The target was large ribosomal subunit protein bL21 from an Omnitrophica bacterium.

Target sequence: MYVIVQSGARQYKATKGDLIDVDRLDKEVGKTVKLDKVLLSCSGKKVEIGEPFIKKAFVTCEVVSHLRGPKTVFFMYKRRKSCKTKVGSRRDFTKLKVKDITIE

Starting nanobody, numbered sequentially along the chain: EVQLQASGGGFVQPGGSLRLSCAASGSGSNIFIIGWFRQAPGKEREFVSAILIDNPGPSYYADSVKGRFTISRDNSKNTVYLQMNSLRAEDTATYYCAPYGAYRSYRRGDYWGQGTQVTVSS

Co-folded model of the target and the binder:
């Protein structure tokens, strides 16, 4: 059984026992988080899609850690004549352990 | 970030066909469900079709387009298509592709891109 769950502007595939890296959440390590924006569930042969979210569905997770991702570098043209500029950025993540998936 | 760009719109007579493309650009692939949406002038944006792109899985359609539209994906090109057959005047709209959860969850603008105009007229 797995679900597709939305957290922030992104979608994640979650199965019980998985570790997923979601966009940073404001929750302390060790705390429980419920992700209630469940877009789709697949259980055996049964597939259910929400409109856009499945009511009465949520994923129970535990916050494992907070991580800062690798620096992302871009090439940018800012002038008419070929002048490259590198721009660095990093994304913050929260690692979640999927403890349970509840679908009524 | 991944940007989704719809293209392939145009003018077509009633009963005609058109194929729209939704191409992904940018980095990352945190999108598992891509949807097609449309908005006619003066109307709210409405759901058209959705496809699960991570696994072989079902496609979903609004009742108004079932049997006429087919959503598909080309994994090798990272592109989703909407084949629109038996087009009618009421299918006239700007068509958008977006992550499925964006439906009614996002404000207009940055999340929807420019869209592609489909006009069905004699």
């Amino acid at each position: 059984m797995y679900v597709i769950v939305q957290s922030g502007a992104r979608q994640y595939k979650a199965t019980k026992g998985d570790l997923i890296d979601v966009d940073r959440l404001d929750k302390e390590v060790g705390k429980t988080v419920k992700l209630d924006k469940v877009l789709l569930s697949c259980s055996g042969k049964k597939v259910e899609i929400g409109e856009p979210f499945i009511k009465k569905a949520f994923v129970t997770c535990e916050v494992v850690s907070h991580l800062r991702g690798p620096k992302t570098v871009f090439f940018m043209y800012k002038r008419r004549k070929s002048c490259k500029t590198k721009v660095g950025s990093r994304r913050d993540f929260t690692k979640l352990k999927v403890k349970d998936i509840t679908i009524e | 970030e991944v940007q989704l760009q719809a293209s392939g719109g145009g003018f077509v007579q009633p009963g005609g066909s058109l194929r729209l493309s939704c191409a992904a650009s940018g980095s990352g692939s945190n999108i598992f469900i891509i949807g097609w949406f449309r908005q006619a002038p003066g109307k709210e944006r409405e759901f058209v079709s959705a496809i699960l792109i991570d696994n072989p899985g079902p496609s979903y359609y609004a009742d108004s387009v079932k049997g006429r539209f087919t959503i598909s994906r080309d994994n090798s090109k990272n592109t989703v298509y909407l084949q629109m057959n038996s087009l009618r005047a009421e299918d006239t709209a700007t068509y958008y592709c977006a992550p499925y959860g964006a439906y009614r969850s996002y404000r207009r603008g940055d999340y929807w891109g420019q869209g592609t105009q489909v006009t069905v007229s004699s």

All structures and binding effects described here were computed, not measured in experiments.

The first candidate carried F32D, and its complex with the target was predicted to be far looser than that of the starting design. F32, in CDR1, had packed against target I4, Q11, Y12 and K13, with a backbone hydrogen bond to Q11. With aspartate, no reliable pose emerged. A short, charged side chain probably could not replace a ring lying across this much strand surface.

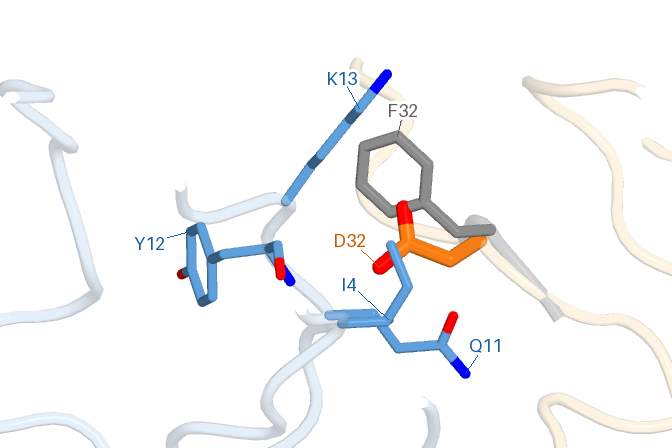
F32D overlaid on the earlier pose, with the old side chain in gray, the new one in orange, and target I4, Q11, Y12 and K13 in blue. Dashes in these pictures mark polar contacts in a single prediction; the text goes by what most predictions agree on, which may be fewer bonds.

Predicted binding after Y106P remained comparable. The CDR3 tyrosine had rested on target A9, whereas proline made no lasting contact, suggesting that this loop contact mattered little. The starting design remained the running best.

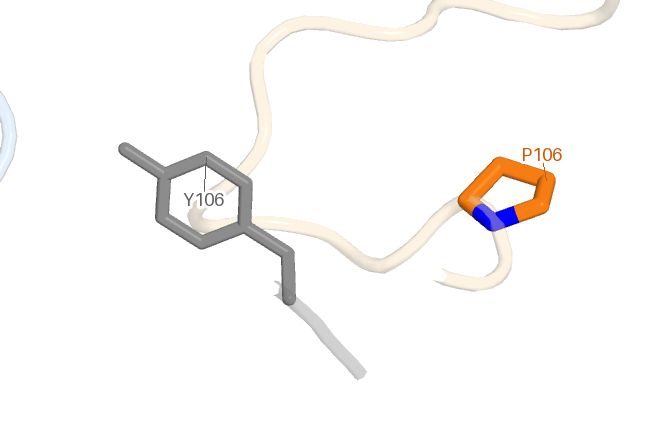
Y106P, with the old binder overlaid on the new pose and no target residue near enough to draw.

With N30P, predicted binding went up. In CDR1, N30 had packed on target R10 and shared a backbone hydrogen bond with Q11, which proline only grazed. Elsewhere, binder Y100 gained packing on target L39, while binder Y106 left target A9. Proline restricts the backbone and may have favored a useful loop shape despite the lost contacts. This became the running best.

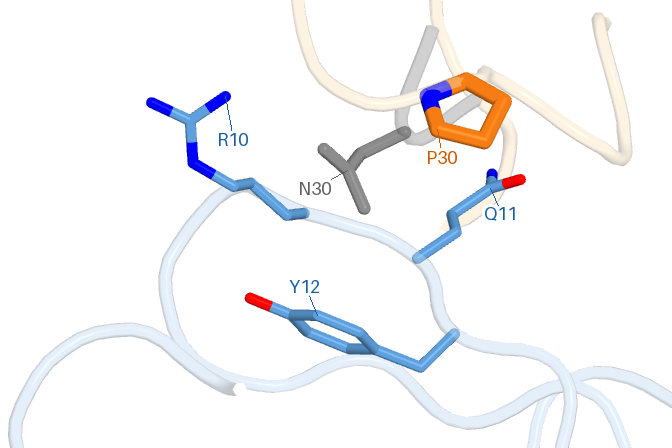
N30P beside target R10, Q11 and Y12.

What happened with S29T+L52S was that predicted binding went down. Threonine in CDR1 packed on target R10, which serine had only brushed. In CDR2, however, the small, polar S52 gave up most of leucine's contact with target L40, and binder Y100 lost target L39. Reduced hydrophobic packing was a plausible cause, although the two replacements were not separated here.

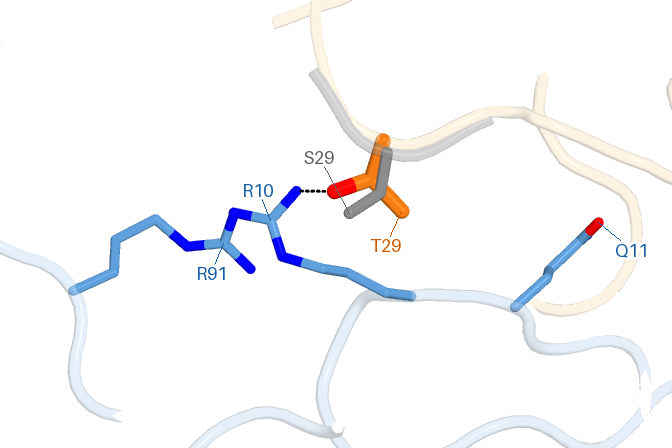
S29T with target R10, Q11 and R91.

Predicted affinity after I33L+Y100V was greatly reduced. I33 in CDR1 had packed on target I4 and L40, its backbone bonding to Q11. Y100 in CDR3 had covered target L39, I49 and P52 and hydrogen-bonded to the backbone of G50. The variant had no dependable pose. Valine lacks tyrosine's reach and hydroxyl, and leucine branches differently from isoleucine, so either could have contributed.

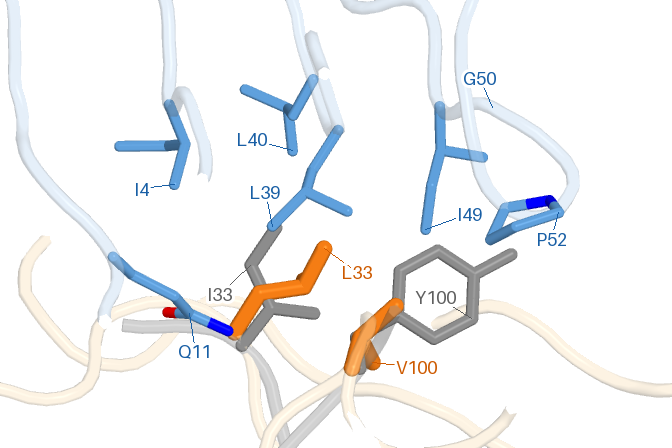
I33L+Y100V among target I4, Q11, L39, L40, I49, G50 and P52.

The A50L variant was expected to bind more weakly than the running best. In CDR2, leucine packed on target I49, which alanine had scarcely reached. The contacts did not explain the loss, and the replacement was set aside.

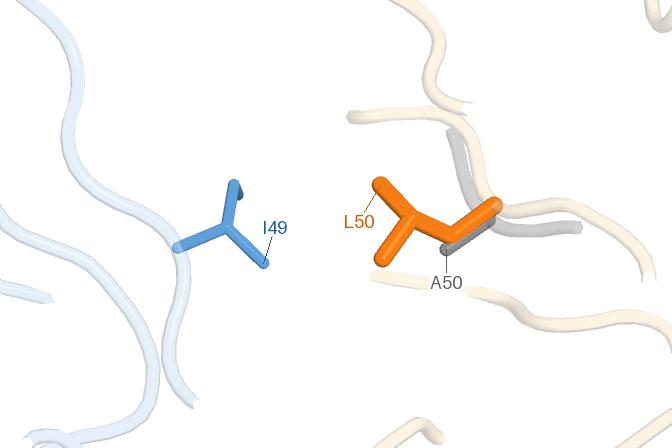
A50L next to target I49.

The complex bearing Y100I+Y111W was likely much looser than that of the running best, and no convincing pose was found. Y111 in CDR3 had merely skimmed target A9, whereas binder Y100 had supplied broad packing and the bond to target G50. Losing Y100 was thus the likelier cause, though the bulky tryptophan could not be excluded.

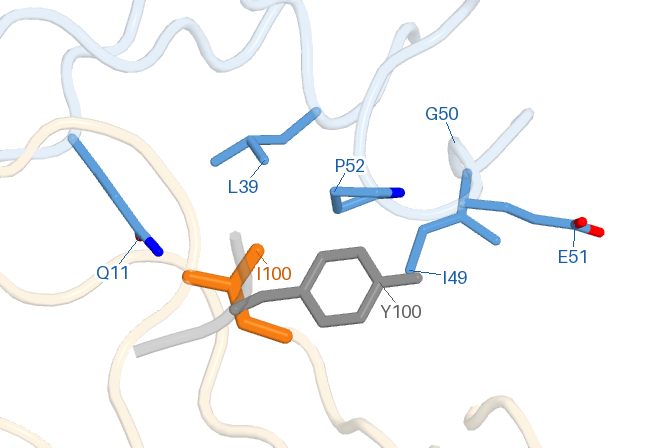
Y100I overlaid on the earlier pose, with target Q11, L39, I49, G50, E51 and P52.

Modelled binding after I31Y+L52V deteriorated sharply. Tyrosine in CDR1 packed on target Q11, which isoleucine had hardly met, while valine only brushed Y2 and L40 where leucine had packed on L40. Binder D54 gained a hydrogen bond to target Y2, but binder Y100 lost target L39. The new contacts apparently could not make up for the disturbance.

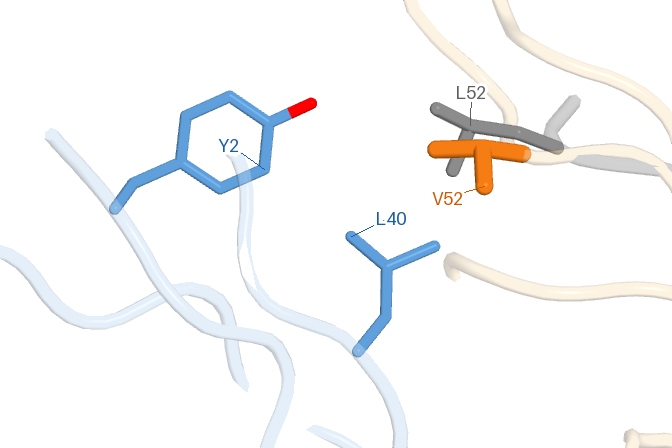
L52V near target Y2 and L40.

For F32Y+P58I, predicted binding rose. Tyrosine kept all of phenylalanine's contacts with target I4, Q11, Y12 and K13, and isoleucine in CDR2 packed on target V47 as proline had. A hydroxyl may suit the partly polar surroundings of position 32, and isoleucine may cover valine better, but the unchanged contacts singled out neither. Both joined N30P in the running best.

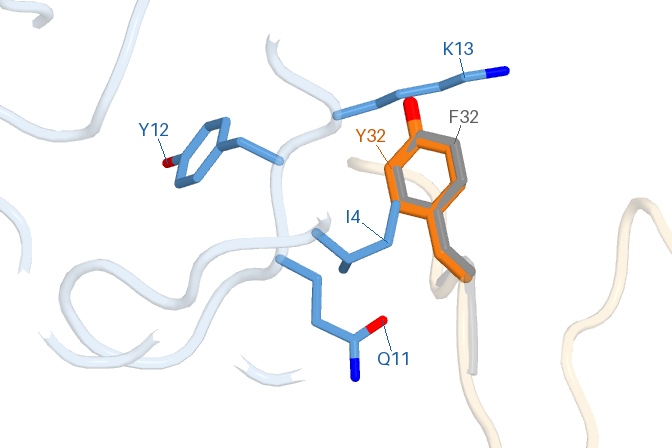
F32Y against target I4, Q11, Y12 and K13.

When Y32Q+Y100A was introduced, predicted binding fell steeply. The pair removed one ring from target I4 and Q11 through K13, and another from L39, I49, G50 and P52. No trustworthy pose remained, presumably because flexible glutamine and tiny alanine could not supply those broad surfaces.

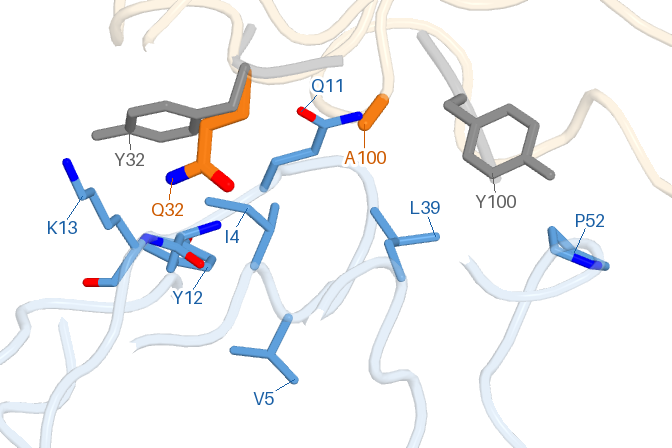
Y32Q+Y100A overlaid on the earlier pose, with target I4, V5, Q11, Y12, K13, L39 and P52.

Computed affinity after S29T alone was essentially unchanged. Threonine again packed on target R10, where serine had only grazed R10 and R91, but it was not kept. This pointed to L52S as the likelier source of the earlier paired loss, although the running best had changed since then.

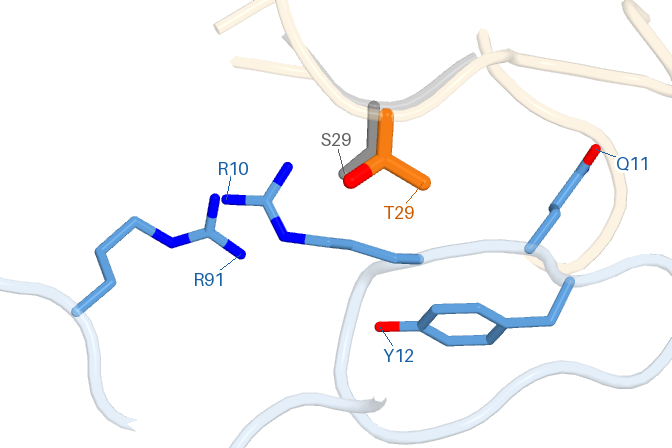
S29T beside target R10, Q11, Y12 and R91.

The I33V+Y100K variant was predicted to bind far more weakly than the running best. Valine retained target I4 and the bond to Q11 but lost L40. Lysine kept the hydrogen bonds to target Q11 and G50 and the packing on L39 and P52, yet no longer packed on I49 or G50, and the pose shifted. Preserving hydrogen bonds was apparently not enough when nonpolar coverage shrank.

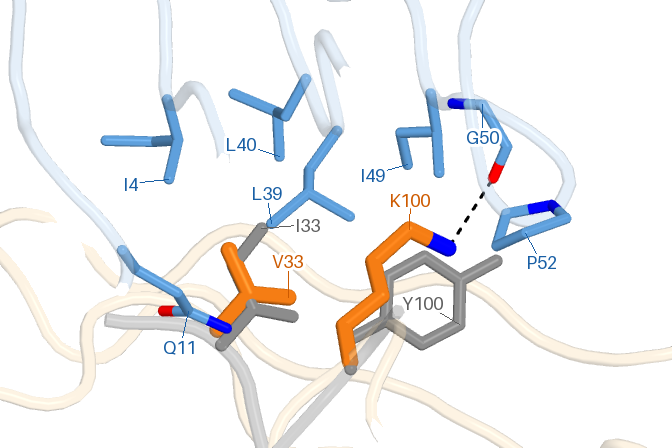
I33V+Y100K with target I4, Q11, L39, L40, I49, G50 and P52.

The complex with I33V+Y100P was also likely far looser, and its pose could not be placed reliably. Besides the shortening at binder position 33, proline removed both the ring and the backbone NH at position 100, where the main chain had bonded to target Q11.

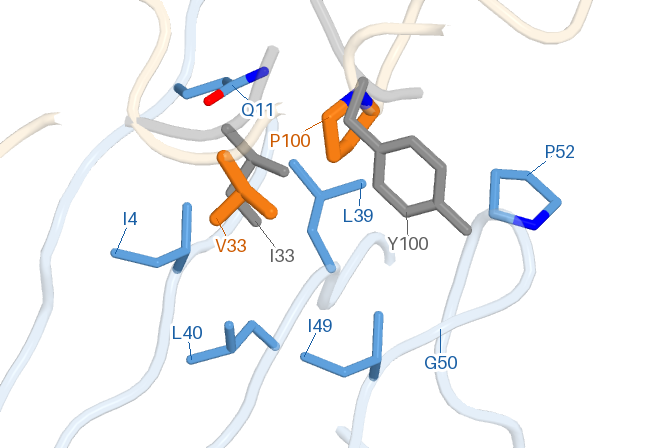
I33V+Y100P amid target I4, Q11, L39, L40, I49, G50 and P52.

Predicted binding after Y32G+I33S worsened greatly, leaving no credible pose. These CDR1 neighbors had together covered target I4, Q11, Y12, K13 and L40. Glycine and serine could in principle still form the backbone bonds to Q11, but probably lacked the bulk to hold the loop there.

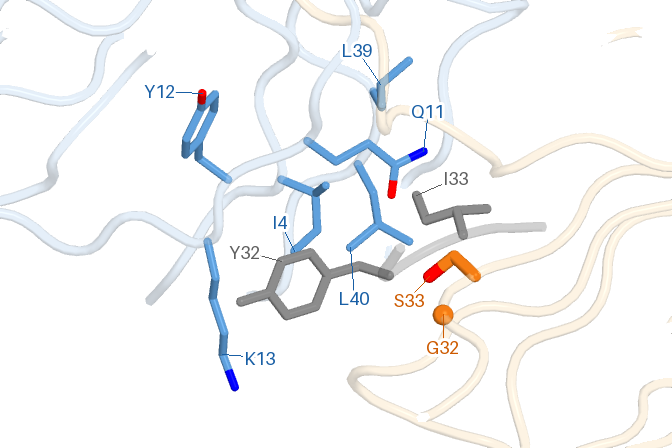
Y32G+I33S overlaid on the earlier pose, with target I4, Q11, Y12, K13, L39 and L40.

With G101A+Y106W, both in CDR3, expected binding went down. Alanine, like glycine, lightly touched target Q6, L39, P52 and F53, while tryptophan, like tyrosine, found no steady partner. Packing on target L39 passed from binder Y100 to binder I33. Even a methyl group at position 101 may have nudged its neighbor, though tryptophan's share was unknown.

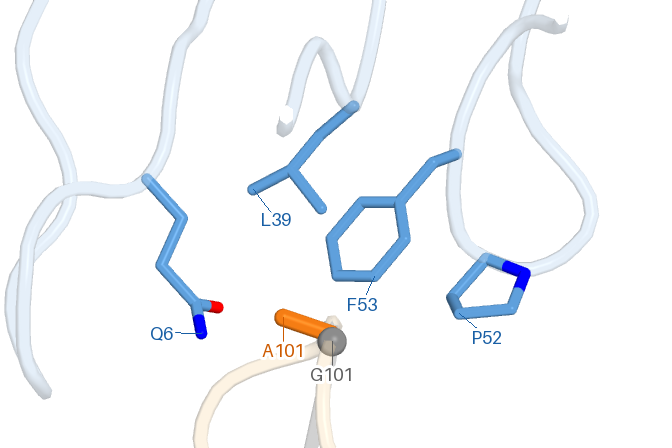
G101A near target Q6, L39, P52 and F53.

What I31V+G101I did to predicted binding was to lower it sharply. Valine grazed target Q11 just as isoleucine had. The much larger I101 packed on target Q6 and A9, and binder A102 gained a backbone bond to Q6 and packing on F53. Yet binder Y100 again lost target L39, suggesting that bulk at 101 rearranged CDR3 unfavorably.

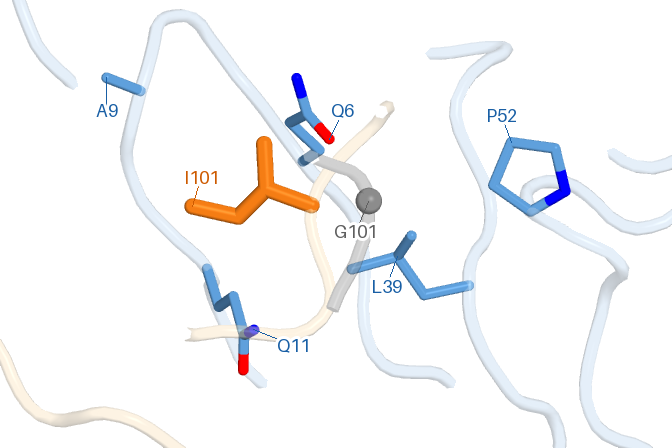
G101I with target Q6, A9, Q11, L39 and P52.

Modelled affinity after L52V+Y103R stayed about the same. Leucine by now only brushed target Y2 and L40, and valine still brushed L40. Arginine in CDR3 gave up tyrosine's packing on target P52, while binder G101 gained a backbone bond to target Q6. The pair was not kept, but its tolerance hinted that I31Y had driven the earlier loss with L52V.

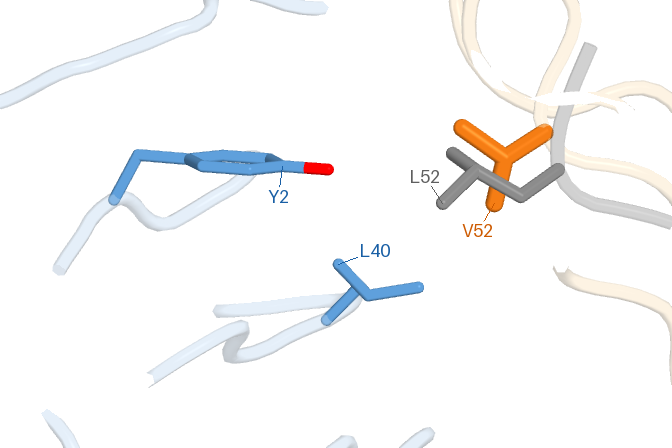
L52V beside target Y2 and L40.

The I33V variant was expected to bind more weakly than the running best. One carbon shorter, valine kept target I4 and the bond to Q11 but no longer reached L40, and new packing of binder S29 on target R10 did not compensate. The decline was smaller than when Y100K or Y100P accompanied it, implying that those replacements had added harm of their own.

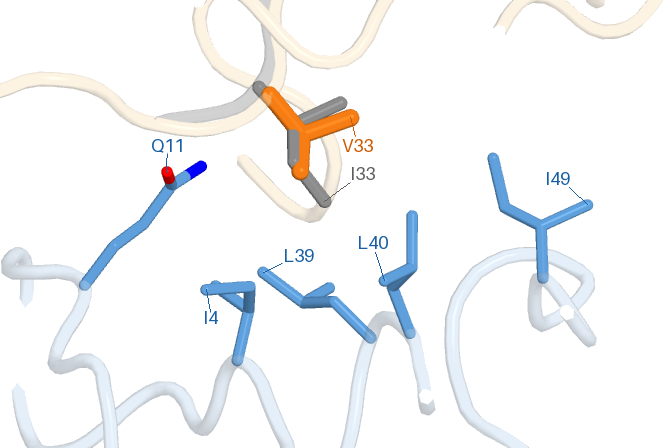
I33V among target I4, Q11, L39, L40 and I49.

The complex bearing A50L+G57D was likely tighter than that of the running best. Leucine again packed on target I49, where alanine had barely reached, while position 57 in CDR2 made no stable target contact as either glycine or aspartate. Since A50L alone had been unfavorable earlier, the gain could have come from G57D, the intervening F32Y+P58I, or their interplay with leucine. The contacts did not settle this, and both replacements were kept.

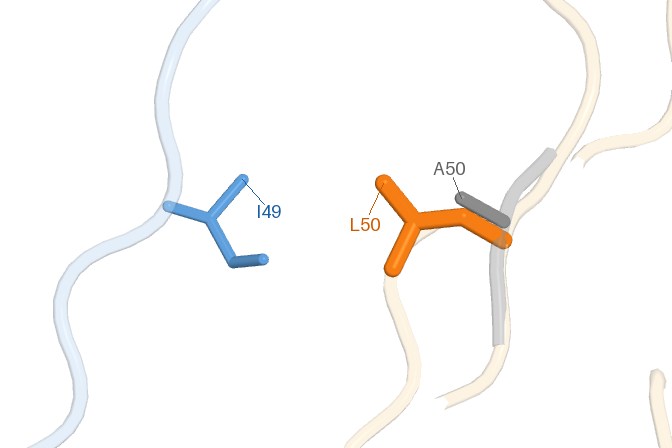
A50L against target I49.

This was the best design overall. It carried N30P, F32Y, A50L, G57D and P58I, had a confidently modelled interface, and was predicted to bind far better than the starting nanobody.

Final sequence: EVQLQASGGGFVQPGGSLRLSCAASGSGSPIYIIGWFRQAPGKEREFVSLILIDNPDISYYADSVKGRFTISRDNSKNTVYLQMNSLRAEDTATYYCAPYGAYRSYRRGDYWGQGTQVTVSS

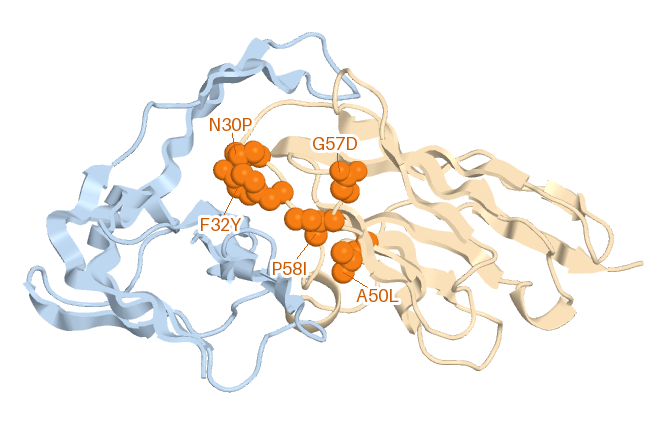
The final complex, with the target in pale blue, the binder in pale orange, and side chains that differ from the start as orange spheres.

For this target, the predictions favored an interface carried by binder positions 32, 33 and 100. Position 32 called for an aromatic ring across target I4, Q11, Y12 and K13. Position 33 did best with isoleucine, which reached both target I4 and L40. Position 100 favored tyrosine, packed on target L39 and P52 and bonded to the backbone of G50, although it was never replaced alone. All three also made backbone hydrogen bonds to target Q11.

Around this core, the favored design had proline at 30, nonpolar L50 and I58 against target I49 and V47, and aspartate at 57 with no steady contact. Framework Y60 also packed on target I49, and binder E1 formed a salt bridge with target R10. In CDR3, Y103 and R104 rested on target P52, and S105 bonded to target Q6.

The predictions argued against small or charged residues at the three core positions and, less certainly, against serine at 52, tyrosine at 31 or anything larger than glycine at 101. Extra contacts alone were a poor guide: every candidate reported to lose the packing of binder Y100 on target L39 was predicted to bind more weakly, whatever it gained elsewhere.